# Side-chain swaps in a nanobody against a phage tail assembly protein

The target is a phage tail assembly protein from Hyphomicrobiales.

Target sequence, possibly a single domain: MSEPVKVKLSTTYKLAGVETDEITIREPKVADLITVESVSNGGGNNAVLTLMIAQLSGATQPEIAQFSISDYKRCSKIVTPFLIEASADGDA

Starting nanobody, numbered sequentially rather than by an antibody scheme: EVQLQASGGGLVQAGGSLRLSCAASRSLSSFFFHGWYRQAPGKQRELVASILSIGTTTYPDSVKGRFAISRDNAENTVYLQMNSLKPEDTAVYYCNTITSRLRSFWGQGTQVTVSS

This is the structural model for those sequences.
């Protein structure tokens, strides 16, 4: 079982009611992947990344949306392998 | 349905450069992820470059500083610029994309051969 990944942020944010300069991203469960897949209907590509970061960290999407671009990109690098692994072969 | 057309492979001497192209059948805005993978005989397919919809790029240490992924939204094309090529870069290269619904699509391979 992979350990959650701690990501140091450039400043202090209020995440899930706690002021912190660190976000912890856990390994996804099947339910997390189902949620991300279902919300992608009509949404932009950034919604997929933001939703996965929020889902795996316990923060809300509005909270993740307040991140600096550099903090957001650092988190997106952590979740991208999970999204790749979760993707299904797109047969015709 | 997404179709990807990879091209630009060929034979090149060590130290040379090649640029691979991956043309998509849909707007690149439909994808959160584009990747280039390679597979040499007897080896597992490995990711050598990726770019996210937000512009984030990632490279393994083996190609970092030599390979650069980019995209052209107007042309619906993703590129892999490969510089300072080595014989160990010899492989079939595949482009890949993943949609926001987590569906993965692959192009046909293009052969890159680097002679010493």

All structures and outcomes here come from computation, not from experiment.

1. Is binding enhanced by swapping the nanobody's serine 30 to arginine and phenylalanine 33 to tryptophan? No, predicted binding is greatly diminished, so the starting design remains the baseline. Ser30 only grazes target Asn45, while its CDR1 neighbor Phe33 rests against Thr80 and Ile84 on a target helix. The variant cannot be placed reliably. Tryptophan may be too bulky for that patch, but either swap could be responsible.

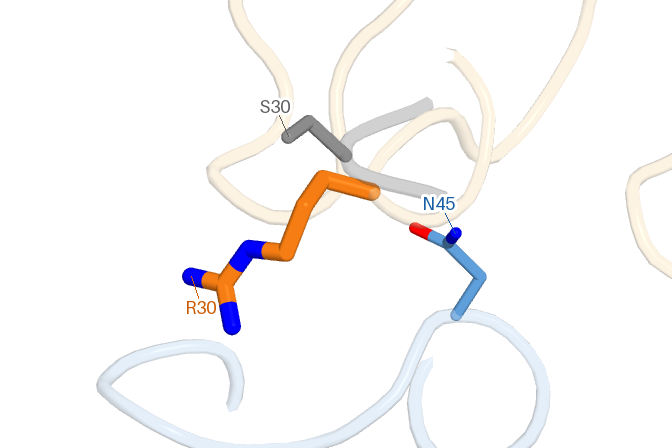
Serine 30 to arginine, overlaid on the baseline pose near target Asn45, with the old side chain gray, the new one orange and the target blue. Dashes in these pictures mark polar contacts in a single prediction; a bond that most other predictions lack is treated as absent in the text.

2. Does leucine 52 to threonine affect binding? It seems to: modelled binding weakens sharply, and the swap is dropped. In CDR2, Leu52 lies against target Leu49 and Thr80, whereas the threonine version finds no convincing fit. A shorter, more polar side chain probably cannot cover this largely nonpolar surface.

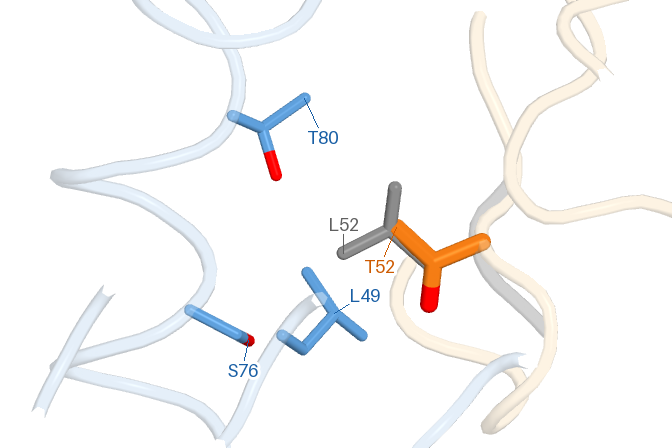
Leucine 52 to threonine, overlaid on the baseline pose beside target Leu49, Ser76 and Thr80.

3. Would isoleucine 54 to glycine be a step backward? Yes, predicted binding worsens greatly, and isoleucine stays. This CDR2 residue nestles among target Leu49, Tyr72 and Lys73. With glycine, the nanobody's position becomes uncertain, plausibly because removing the side chain both empties a hydrophobic contact and loosens the loop.

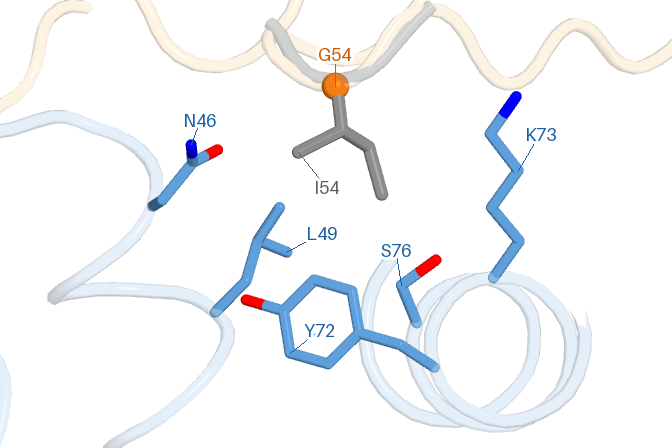
Isoleucine 54 to glycine, overlaid on the baseline pose near target Leu49, Tyr72 and Lys73.

4. Is the combination of threonine 56 to leucine, serine 100 to threonine and serine 104 to glutamate beneficial, detrimental or neutral? Strongly detrimental, by prediction, so none is kept. Thr56 in CDR2 leans on target Lys77. In CDR3, Ser100 hydrogen-bonds through its backbone to target Ser40, and Ser104 pairs backbone to backbone with target Ala88 and Gly90. No dependable complex emerges for the variant, so the loss cannot be traced to one swap.

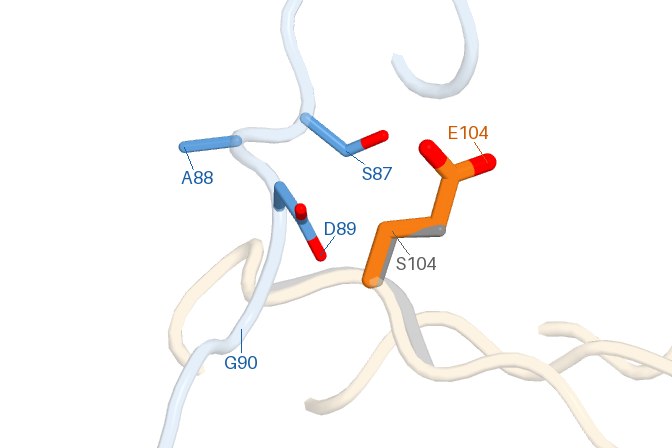
Serine 104 to glutamate, overlaid on the baseline pose along target Ser87 to Gly90.

5. What do phenylalanine 31 to aspartate and phenylalanine 32 to leucine do to affinity? They raise predicted affinity, and both join the baseline. CDR1 position 31 keeps its backbone hydrogen bond to target Asn45. Leu32 still touches target Asn45 and Leu83, but lacks Phe32's backbone bond to Asn45 and its contact with target Leu49. Elsewhere, Thr56 gains a hydrogen bond to target Ser76, Ser100 loses its bond to target Ser40, and Leu102 leaves target Leu83 and Ser87. Smaller side chains may let the nanobody settle differently, though these mixed changes do not clearly explain the gain.

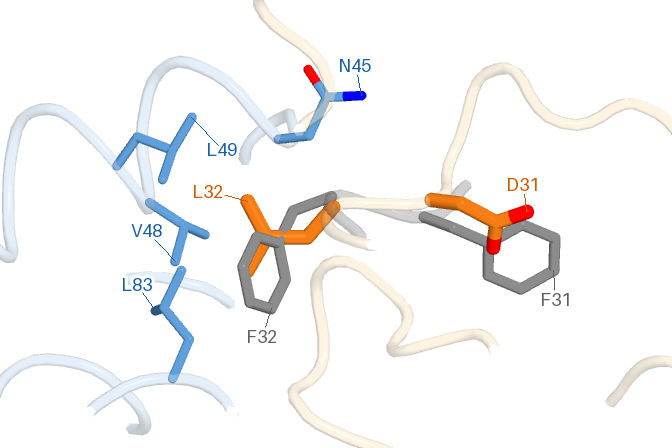
Phenylalanine 31 to aspartate and phenylalanine 32 to leucine, with target Asn45, Val48, Leu49 and Leu83.

6. What happens when the nanobody carries threonine 56 to arginine? Binding is expected to deteriorate badly, and the baseline stands. Thr56 hydrogen-bonds to target Ser76 and sits against target Lys77, while the arginine variant has no trustworthy placement. A long, positive side chain probably fits poorly beside a helix already bearing Lys73 and Lys77.

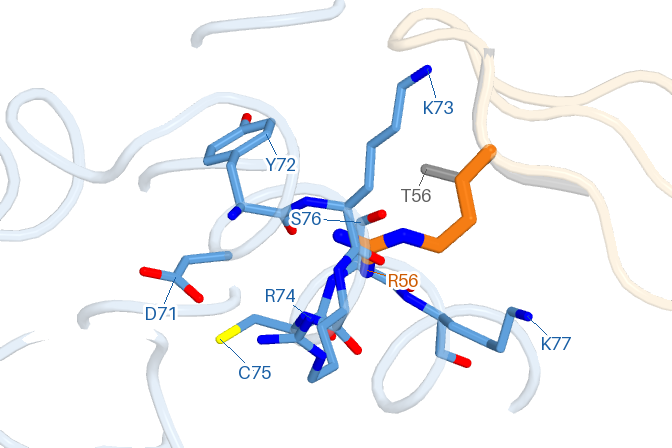
Threonine 56 to arginine, overlaid on the baseline pose beside target Asp71 to Lys77.

7. Is binding enhanced by serine 30 to glutamate? Yes, predicted binding is enhanced, and Glu30 is carried forward. Like serine, it only brushes target Asn45. However, the nanobody's Leu32 regains its backbone hydrogen bond to that residue, and Ser100 now meets target Gly44. The benefit may be indirect, through a shift in how CDR1 sits.

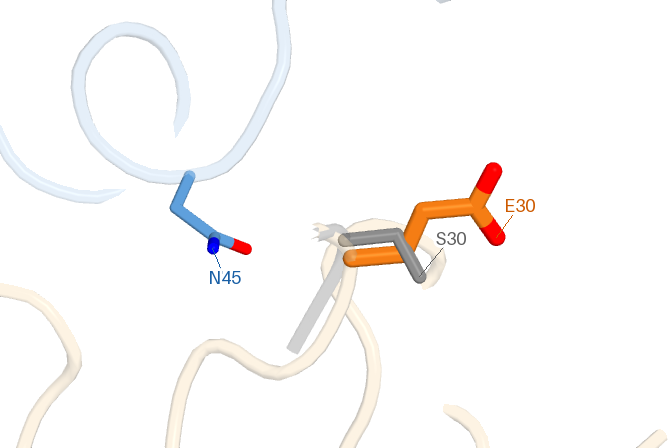
Serine 30 to glutamate, beside target Asn45.

8. Does aspartate 31 to glutamate affect binding? It doesn't appear to: computed binding is about the same, so Asp31 stays. Both residues hydrogen-bond to target Asn45 through the backbone. That may be why lengthening the side chain while keeping its charge matters so little.

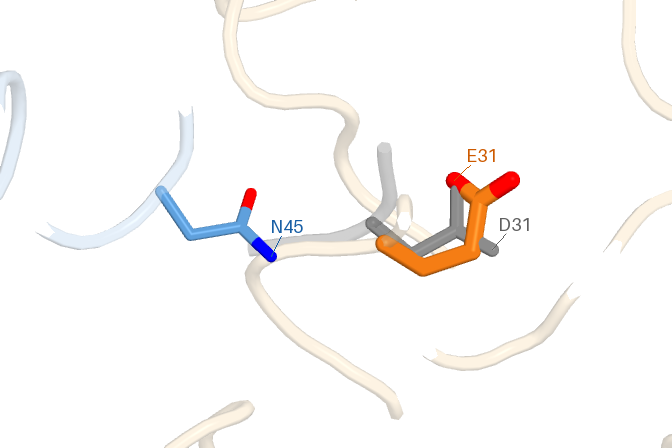
Aspartate 31 to glutamate, beside target Asn45.

9. Would threonine 57 to serine be a step backward? Yes, modelled binding worsens, and the swap is set aside. Either residue at this CDR2 position makes only glancing contact with target Lys77, but over in CDR3, Arg101 loses its hydrogen bond to target Asn41. Threonine's branched side chain may help hold the nanobody's shape, since the local contacts offer no explanation.

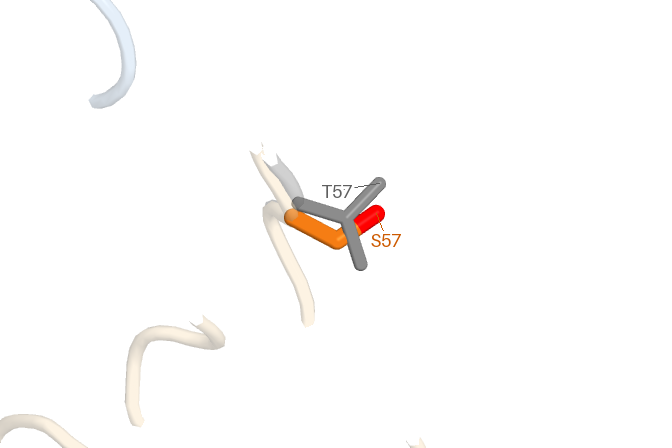
Threonine 57 to serine, with no target residue near enough to draw.

10. Are aspartate 31 to threonine, serine 53 to leucine and leucine 102 to phenylalanine together beneficial, detrimental or neutral? Heavily detrimental in the prediction, so the baseline is unchanged. Positions 31 and 53 keep their contacts with target Asn45. Position 102 keeps its backbone bond to target Ala88, but its side chain moves from target Glu37 to Leu83, which the nanobody's Ile98 now also touches. Meanwhile, Leu32 loses its bond to target Asn45, Ile54 leaves target Leu49, and Ser100 leaves target Gly44. Added bulk may push the loops out of place, though no swap can be singled out.

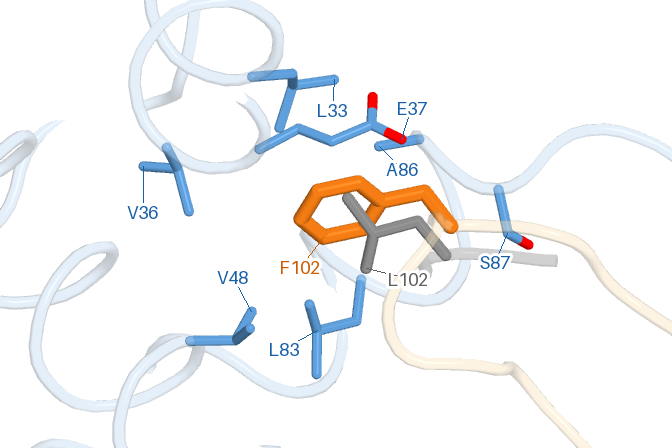
Leucine 102 to phenylalanine, among target residues including Glu37, Leu83 and Ser87.

11. What do glycine 55 to aspartate, threonine 57 to isoleucine and phenylalanine 105 to histidine do to affinity? They raise computed affinity and become part of the baseline. In CDR2, Asp55 just reaches target Lys73, where glycine had no steady contact. Ile57 skims target Lys77 as threonine did, while the nanobody's Thr58 eases away from it. In CDR3, His105 keeps phenylalanine's contacts with target Gly90 and Asp91 and adds a hydrogen bond to Asp91, as does the backbone of framework Trp106. A polar ring beside an acid and an acid near a lysine both make chemical sense, but the credit belongs to the set.

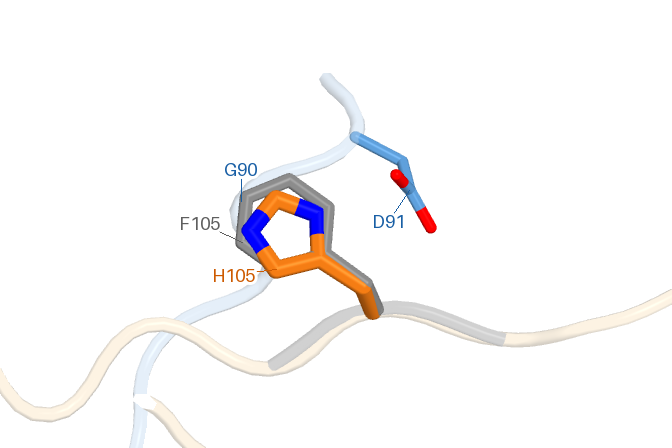
Phenylalanine 105 to histidine, with target Gly90 and Asp91.

12. What happens when the nanobody carries histidine 34 to phenylalanine? Predicted binding deteriorates, so His34 stays. Neither residue at this CDR1 position holds a steady contact with the target. Yet Leu52 picks up target Leu49 and Thr80, and Ser53 bonds to target Asn46. In exchange, Ile54 loses target Leu49, Thr56 its bond to target Ser76, and Ser100 its contact with target Asn45. His34 may support the binding loops from behind.

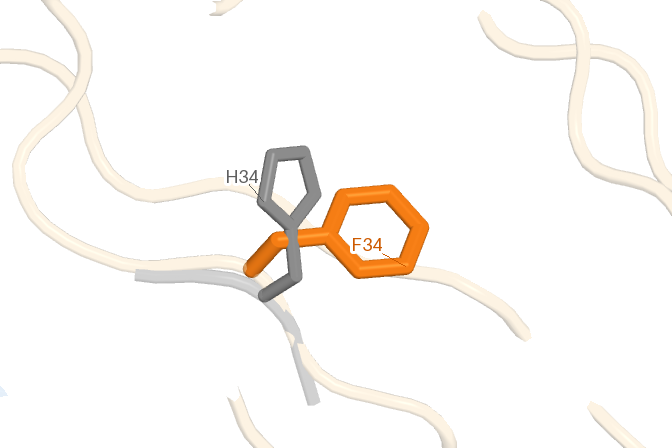
Histidine 34 to phenylalanine, with no target residue near enough to draw.

13. Is binding enhanced by leucine 102 to asparagine? No, it is predicted to be greatly diminished, and leucine is retained. Leu102 pairs its backbone with that of target Ala88. Asparagine could in principle do the same, yet the variant settles into no reliable arrangement. Leucine's hydrophobic side chain may help position CDR3 for that pairing.

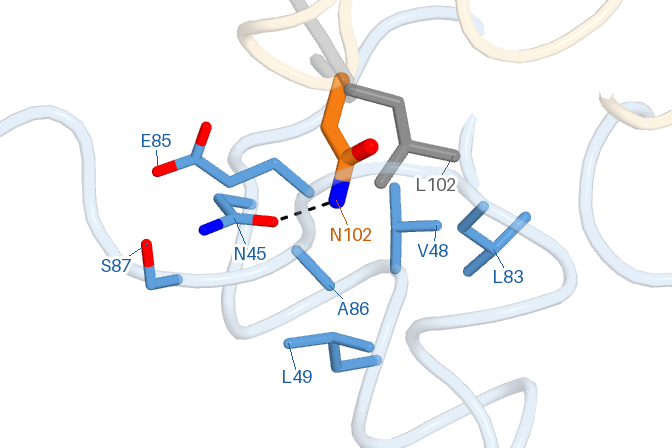
Leucine 102 to asparagine, with target residues including Val48, Leu83 and Ser87.

14. Do leucine 52 to glycine, threonine 58 to isoleucine and isoleucine 98 to glutamine affect binding? They seem to: modelled binding weakens drastically, and all are discarded. In the baseline, Leu52 rests on target Ser76, Thr58 grazes target Lys77, and Ile98 in CDR3 lies against target Ile84 and Ser87. The variant's contacts are too uncertain to read. Losing hydrophobic side chains at 52 and 98 is a plausible cause, in line with round 2.

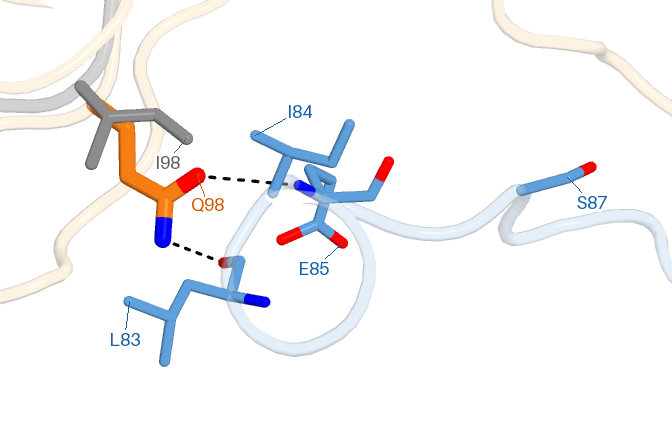
Isoleucine 98 to glutamine, with target Leu83, Ile84, Glu85 and Ser87.

15. Would phenylalanine 33 to histidine, isoleucine 54 to leucine and arginine 101 to leucine be a step backward? Yes, predicted binding worsens greatly, and the baseline holds. His33 keeps target Ile84 but loses Thr80. Leu54 retains target Tyr72 and the backbone bond to Lys73, but trades packing against target Leu49 and Lys73 for Ile69. Leu101 cannot make arginine's hydrogen bond to target Asn41 and only brushes target Glu37 and Ser40. Nanobody positions 52, 53, 56 and 100 shift as in round 12. Each swap gives up a contact, so any could contribute.

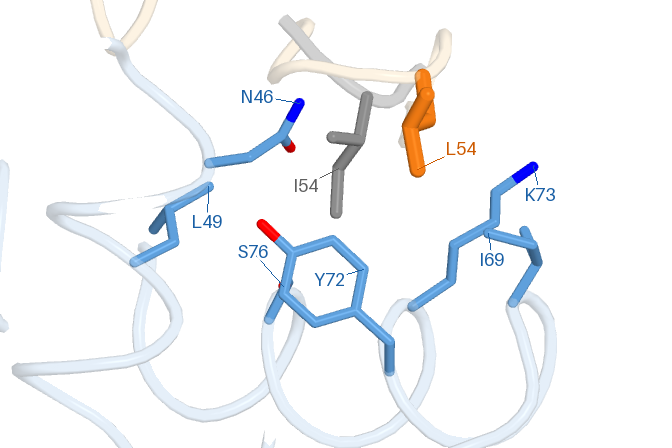
Isoleucine 54 to leucine, with target residues including Leu49, Ile69, Tyr72 and Lys73.

16. Are serine 100 to threonine and serine 104 to asparagine together beneficial, detrimental or neutral? Severely detrimental to computed binding, so neither is kept. Position 100 stays on target Asn45 but exchanges Gly44 for Val48. Asn104 preserves the backbone pairing with target Ala88 and Gly90 and adds a hydrogen bond to the backbone of target Ser87. However, His105 and Trp106 lose their bonds to target Asp91, and Leu32 leaves target Leu83. Larger residues at one or both sites may displace CDR3, which would also fit round 4.

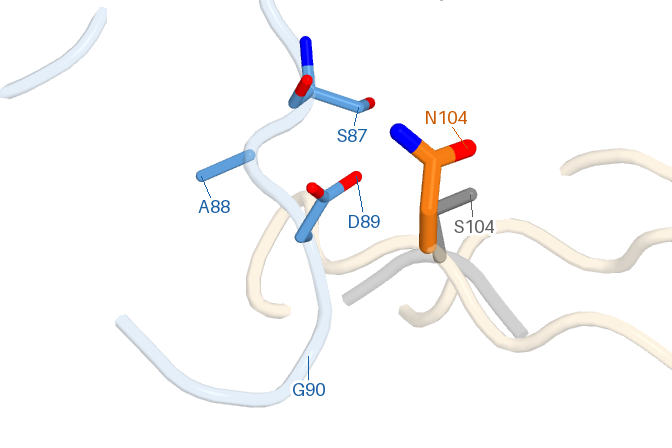
Serine 104 to asparagine, along target Ser87 to Gly90.

The best design overall comes from round 11 and is predicted to bind far better than the start. It carries Glu30, Asp31, Leu32, Asp55, Ile57 and His105.

Its sequence: EVQLQASGGGLVQAGGSLRLSCAASRSLSEDLFHGWYRQAPGKQRELVASILSIDTITYPDSVKGRFAISRDNAENTVYLQMNSLKPEDTAVYYCNTITSRLRSHWGQGTQVTVSS

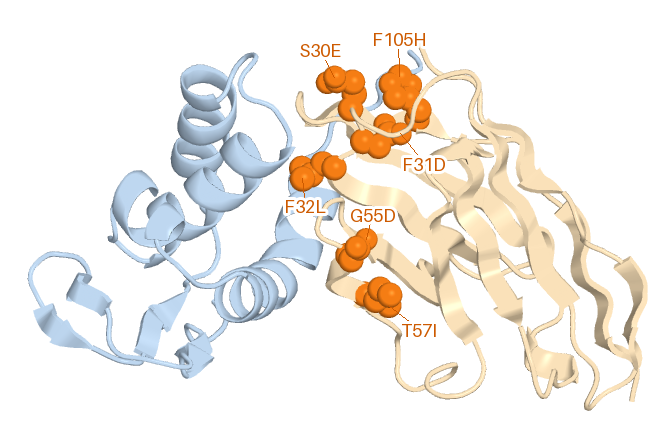
The final complex, with the target pale blue, the nanobody pale orange and side chains that differ from the start as orange spheres.

So what does this target want from a binder? Along its helices, the predictions favor hydrophobic side chains: Leu32 against target Val48, Leu49 and Leu83, Phe33 against target Thr80 and Ile84, Leu52 against target Ser76, Ile54 among target Leu49, Tyr72 and Lys73, and Ile98 against target Ile84. Small, polar Thr56 suits target Ser76, and Arg101 supplies a hydrogen bond to target Asn41.

Backbone hydrogen bonds carry much of the rest. Nanobody positions 29, 31 and 32 hold target Asn45, with glutamate favored at 30 and either acid accepted at 31. Leu102 and Ser104 pair with the target loop at Ala88 and Gly90, while His105's ring and Trp106's backbone bond to target Asp91.

The predictions argue against shrinking nanobody positions 52 or 54, or placing arginine at 56 or asparagine at 102. They also disfavor enlarging Ser100 and Ser104 together. Even at the edge of the interface, they favor keeping histidine at 34 and a branched side chain at 57.